# Side-chain swaps in a minibinder against a DAPG hydrolase PhiG domain-containing protein

The starting design is a 64-residue minibinder that rests its first helix and third strand against a DAPG hydrolase PhiG domain-containing protein. All structures and effects on binding are computed, not measured.

Target: MLLAEVNELLEPGYMPMETGYYRLPNGQMYIAVLTRMPKSKGKMVEWFFSSYLRDTETYKTWDPEAHLCFKWDEKWKPGHYIGASHYGEEYLGGEVLKFWIRFDDPAEFFDTSRFKEARVGAAICGEGSLPDGAPDGRVIHFVRDTDYGCEVRSRFWIYKGTEEIGRGHMEHCISEMGYLADILPDLYAKGV

Starting binder: MKVRLRRLSDDTVVIFVYDDDNELLFKGTFPASVLEHFLKHVLGPDDFAGFDDDDDDDLVEYLR

The predicted pose of the binder on its target:
């Protein structure tokens, strides 16, 4: 799926490939992971990314083995993450990845007038950069609410990614979103 | 999604994703350490076709 095609995620049902990676015709590495989250809704997922994640300590509660360092820039306030950037350090495919993510308005990518009908509970849209500020990828967590909870469709476009980078993103996303699926109901209930 | 898994080694799992016509859409690997999360959270009840113990030469050549 090209980034320009992301409105296809608004269509009902499941895609033929919900989890996997492949090289796109434009040369980018595309990674997809579907995570099923019972007892969670998209508003809870957005709260996690916009408010709960605030420092290295909270970042490590998400993925204790992979997450190493986290900080927001000065544009962030709890619940106000559009236009802000966070720094992160994590293990990905056996290597430490250091990055910034800037969060962008979902309206830049999606026809948001379709969100209610498509049961979209959140669309978390980021652009990753290397520590020197060079953009290196796009991430979208597209969250559809269901009767049992929600379904998080994580999509990554790595601009100059290798197959090893694609594998690393898929495995890390399976792990970290699996941890999130397990912890989010209790975290949200506590408000911490 | 139609998913088959094959254990390549003690620490590596191969994933195969097929369309409804049994055409291969994706082949890759992930660590056995993430297998529990994959089975619990990624697979739906209609997705899993089984573990593949069969030799699939067309799919394995890129892993060797």

On the binder's helix, V34, H37, F38 and V42 gather around target I174, while H41 hydrogen-bonds to target R36, G178 and D182. On the strand, F26 covers target M17, G20, Y21 and M170. Salt bridges join K40 to target D182 and D47 to target R36. Each mutant is made from, and compared with, the best design so far, called the reference.

## V to T at position 34

With V to T at position 34, the binder is predicted to bind far less readily. V34 packs against target I174, and the mutant has no reliable docked structure. Threonine trades a methyl for a hydroxyl, a loss of nonpolar surface that the starting interface may be unable to absorb.

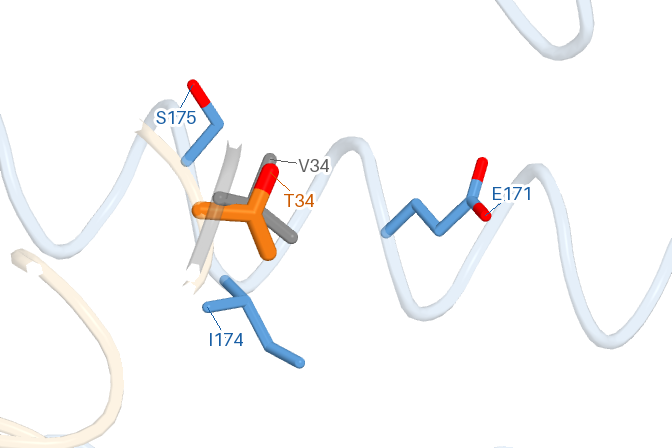
V to T at position 34 near target E171, I174 and S175, with the old side chain gray, the new one orange and target residues blue. The close-ups each come from a single predicted structure, whose polar contacts are dashed; the description keeps to bonds found in a majority of the models.

## S to N at position 33

For S to N at position 33, predicted binding is far lower. S33, on the first helix, has no stable hold on the target, yet the mutant cannot be placed with confidence. The contacts do not explain this.

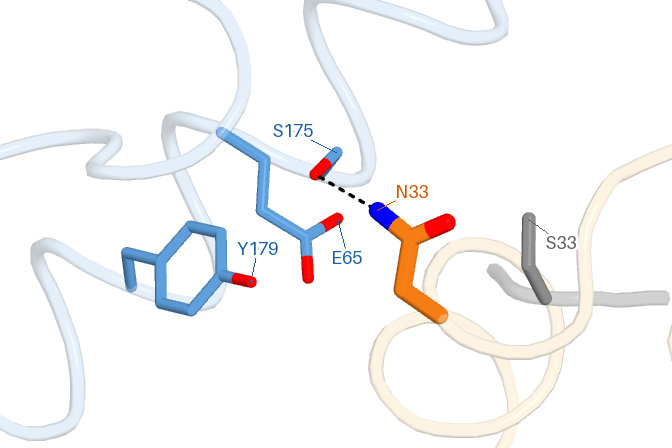
S to N at position 33, with target E65, S175 and Y179.

## T to R at position 29

The mutant with T to R at position 29 seems, as modelled, to bind far less strongly than the reference. Loop residue T29 only grazes target Y21, R167 and M170. The mutant finds no dependable pose, perhaps because a long, positive side chain is unwelcome beside target R167.

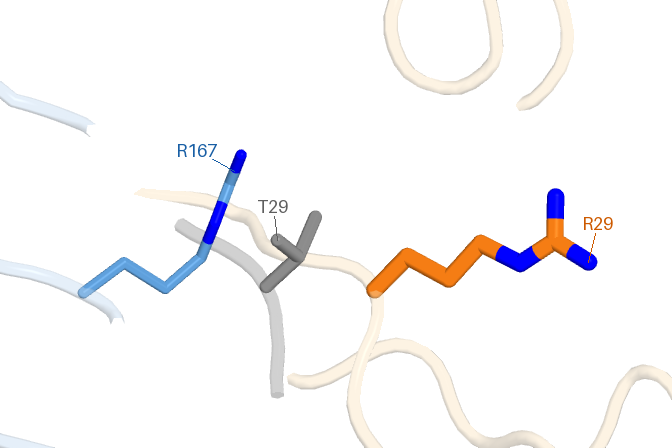
T to R at position 29, with target R167.

## F to L at position 26, V to E at 42, D to R at 47

With F to L at position 26, V to E at 42 and D to R at 47, the binder is expected to bind far less readily, and its placement is uncertain. Leucine shrinks the strand's aromatic contact, glutamate puts a charge where V42 meets target T19 and I174, and arginine reverses the charge that pairs with target R36. Any of these could be responsible.

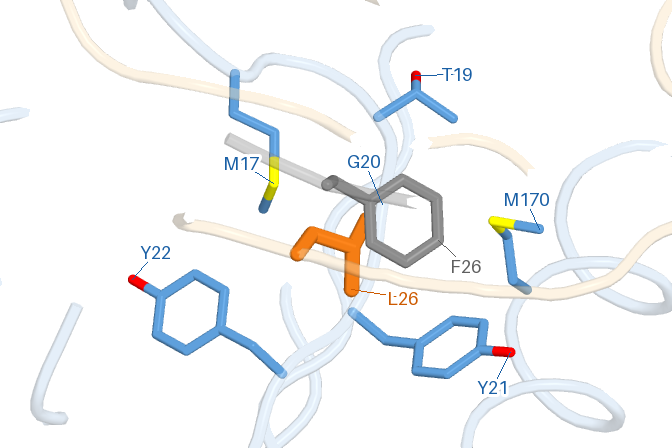
F to L at position 26, with the mutant laid onto the earlier pose beside target M17, G20, Y21 and M170.

## K to M at position 40

For K to M at position 40, computed binding is far lower. Methionine has a similar reach to lysine but no charge, so it cannot keep the salt bridge to target D182. No convincing pose remains, suggesting that the starting design depends on this pairing.

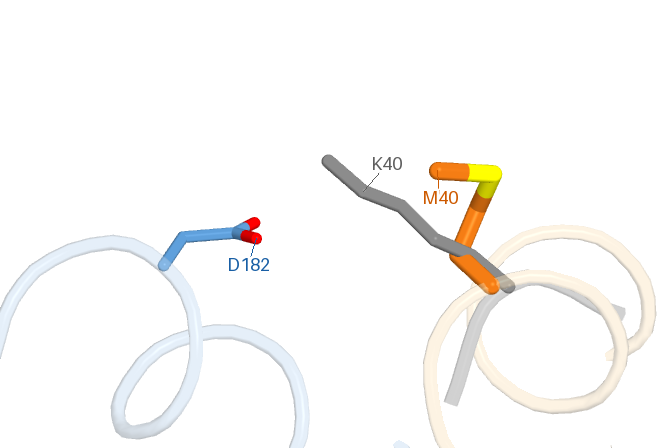
K to M at position 40, with target D182.

## F to H at position 30

The mutant with F to H at position 30 appears in the model to bind far less strongly than the reference. Loop residue F30 lies against target M170, and the mutant does not dock reliably. The smaller, more polar histidine ring probably suits that methionine poorly.

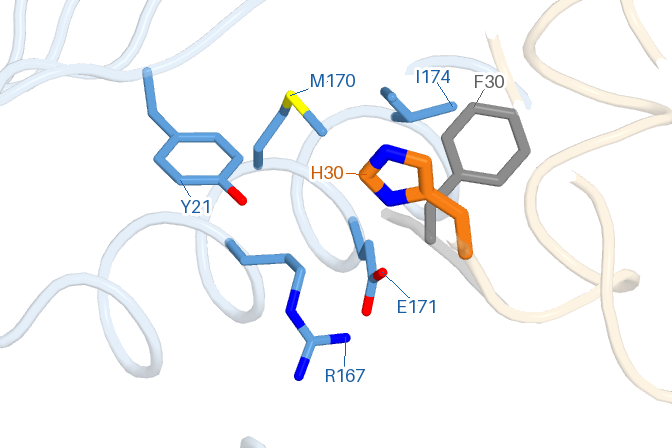
F to H at position 30, with target Y21, M170, E171 and I174.

## G to W at position 28

With G to W at position 28, the binder is predicted to bind more readily. G28, on the third strand, scarcely reaches target Y21. W28 packs against target T19, G20, Y21 and M170 and hydrogen-bonds to that tyrosine, so its broad ring probably fills space that glycine leaves empty.

Nearby, F30 gains contact with target E171 and I174, and V34 with target E171. M1, L25 and F26 let go of target E18, P16 and M170, respectively. This mutant becomes the reference.

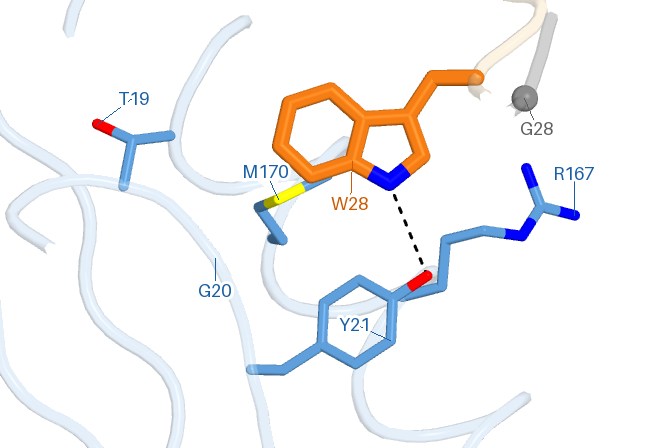
G to W at position 28, with the old binder laid onto the new pose beside target T19, G20, Y21 and M170.

## T to V at position 29, V to T at 34, H to M at 37

For T to V at position 29, V to T at 34 and H to M at 37, predicted binding is higher. V29 merely brushes target E171. T34 keeps valine's packing against target E171 and I174 and adds a hydrogen bond to target S175. M37 covers target I174, S175, G178 and Y179 as histidine does, but with a flexible, nonpolar chain. H41 also picks up a hydrogen bond to the backbone of target G178.

No single swap can be credited. T34 is strongly disfavored in the starting design, so its effect seems to depend on its surroundings, which now include W28. All three swaps join W28 in the new reference.

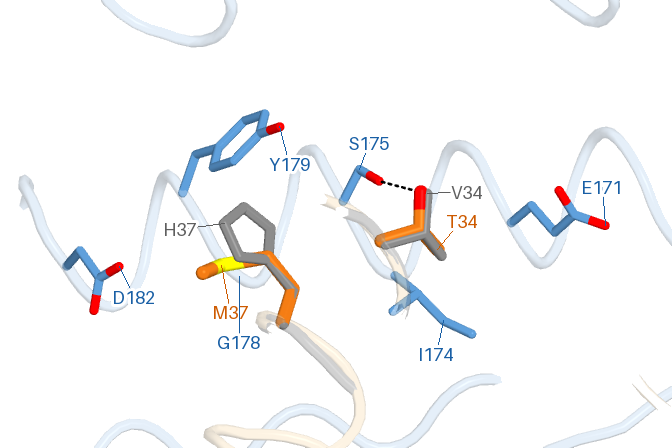
H to M at position 37 and V to T at 34, with target E171, I174, S175, G178 and Y179.

## V to T at position 42

The mutant with V to T at position 42 seems, as modelled, to bind about as strongly as the reference. T42 retains packing on target T19 and a backbone hydrogen bond to target R36. It gains a hydrogen bond to the backbone of target L34 but leaves target I174, and D47 loses its salt bridge. These changes may cancel, and the reference keeps V42.

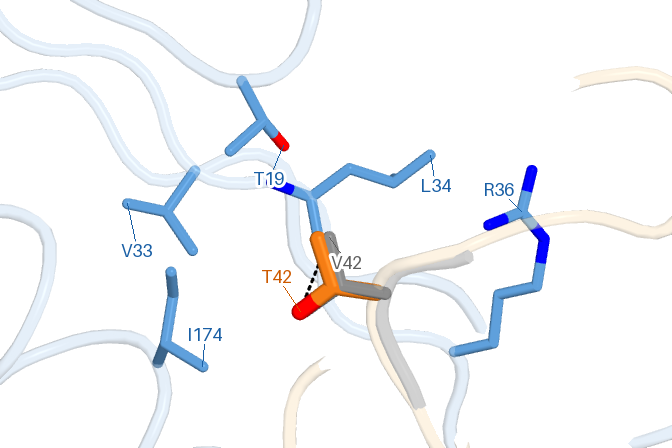
V to T at position 42, with target T19, L34, R36 and I174.

## L to F at position 25, W to S at 28, V to T at 42

With L to F at position 25, W to S at 28 and V to T at 42, the binder is expected to bind far less readily, and no pose is trustworthy. L25 has no lasting target contact, and T42 alone is about neutral. Losing the tryptophan's cover over target Y21 and M170 is the likeliest cause, though it is not isolated.

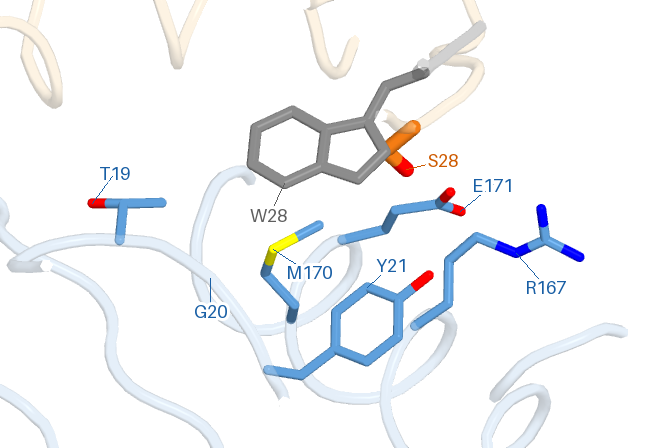
W to S at position 28, with target T19, G20, Y21 and M170.

## L to F at position 25, V to T at 42, L to V at 43

For L to F at position 25, V to T at 42 and L to V at 43, computed binding is far lower. F25 stays clear of the target, and T42 again trades target I174 for target L34. In the following loop, V43 makes a backbone hydrogen bond to target R36, which L43 only skims. These contacts do not account for so large a drop.

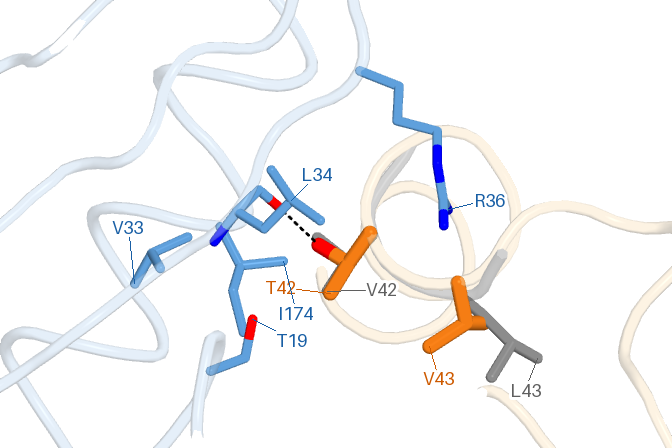
V to T at position 42 and L to V at 43, with target T19, L34, R36 and I174.

## W to S at position 28, F to M at 30, S to N at 33

The mutant with W to S at position 28, F to M at 30 and S to N at 33 appears in the model to bind far less strongly than the reference. S28 packs and hydrogen-bonds only at target T19, and M30 hardly meets target T19, M170 and I174. The binder shifts, pulling F26 off target M17 and G20 and M1 off target T19.

New polar links form from N33 to target E171 and from D11 and T12 to target R167. They apparently cannot replace the aromatic packing, although the swaps are not separated.

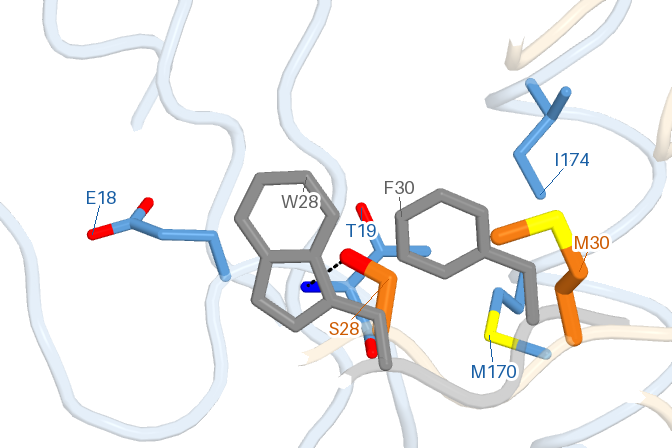
W to S at position 28 and F to M at 30, with the old binder laid onto the new pose beside target T19, M170 and I174.

## K to R at position 2, V to T at 42, L to V at 43

With K to R at position 2, V to T at 42 and L to V at 43, the binder is predicted to bind far less readily. Neither first-strand residue, K2 or R2, holds the target. T42 makes the same trade as before, V43 just reaches target R36, and M1 leaves target T19. Both mutants combining T42 with V43 fare badly, which casts suspicion on V43 or the pairing, but the contacts offer no clear reason.

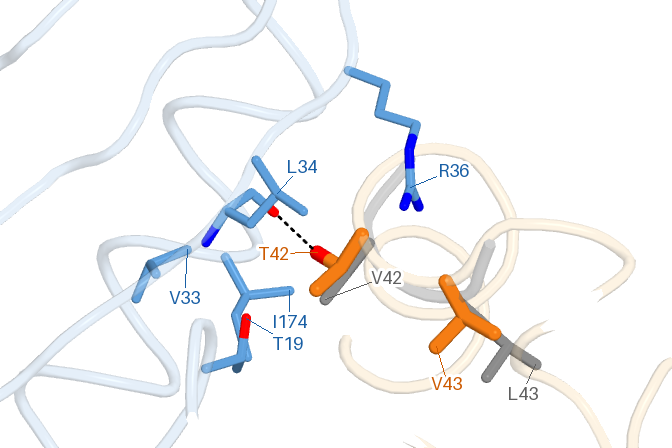
V to T at position 42 and L to V at 43, with target T19, L34, R36 and I174.

## F to V at position 30, F to G at 38, V to A at 42

For F to V at position 30, F to G at 38 and V to A at 42, predicted binding is far lower, with no credible pose. All three original residues touch target I174, and each replacement is smaller. Together they probably strip its nonpolar cover, and glycine may also loosen the binder's helix.

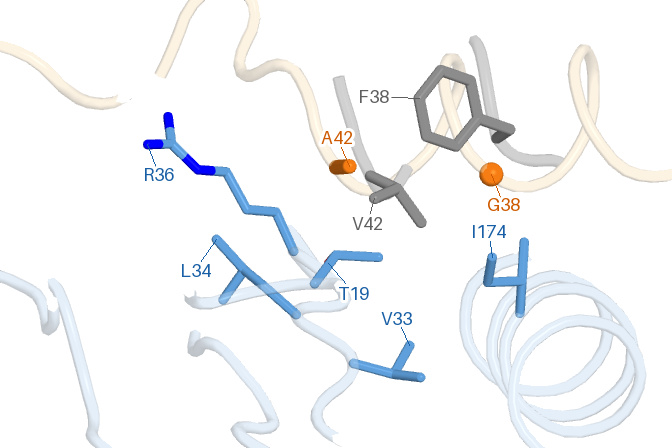
V to A at position 42 and F to G at 38, with target T19, L34, R36 and I174.

## M to R at position 1, M to K at 37, D to K at 58

The mutant with M to R at position 1, M to K at 37 and D to K at 58 seems, as modelled, to bind far less strongly than the reference. Its position on the target is unresolved. Charges replace M1, which rests on target T19, and M37, which lies across target I174 to Y179. D58, on the second helix, has no persistent contact. Burying K37 is a plausible cost, but it is not tested alone.

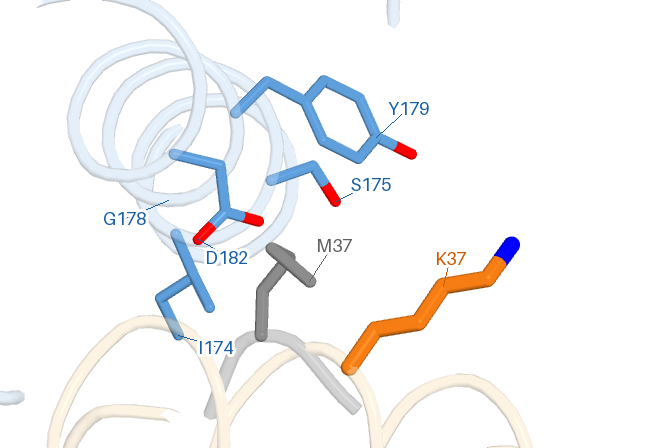
M to K at position 37, with the mutant laid onto the earlier pose beside target I174, S175, G178 and Y179.

## The final design and what the target wants

The best design carries G to W at position 28, T to V at 29, V to T at 34 and H to M at 37. Its interface is confidently modelled, and its predicted binding is far better than that of the start.

Final binder: MKVRLRRLSDDTVVIFVYDDDNELLFKWVFPASTLEMFLKHVLGPDDFAGFDDDDDDDLVEYLR

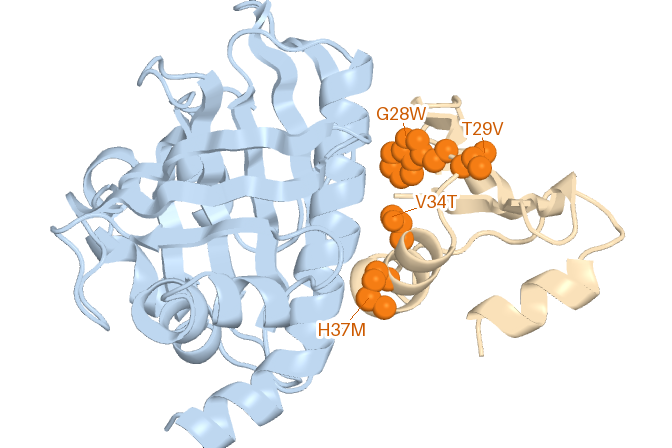
The final complex, with the target pale blue, the binder pale orange and the side chains that differ from the start as orange spheres.

The predictions favor aromatic cover from binder F26, W28 and F30 across target M17 to Y21 and M170, with W28 the only improvement traced to a single swap. They also favor mostly nonpolar packing around target I174 from F30, M37, F38 and V42. Threonine is tolerated at position 42, and at position 34 it bonds to target S175 but is favored only in the design that also has W28, V29 and M37.

The polar anchors retained are a positive K40 facing target D182, a negative D47 facing target R36, and H41 bonding to target R36, G178 and D182. The predictions argue against shrinking the aromatics, putting charges into packed positions, removing the charge at position 40, placing arginine at 29 or asparagine at 33, and combining T42 with V43. Several of these cautions rest on combined swaps, and extra polar contacts alone do not ensure better predicted binding.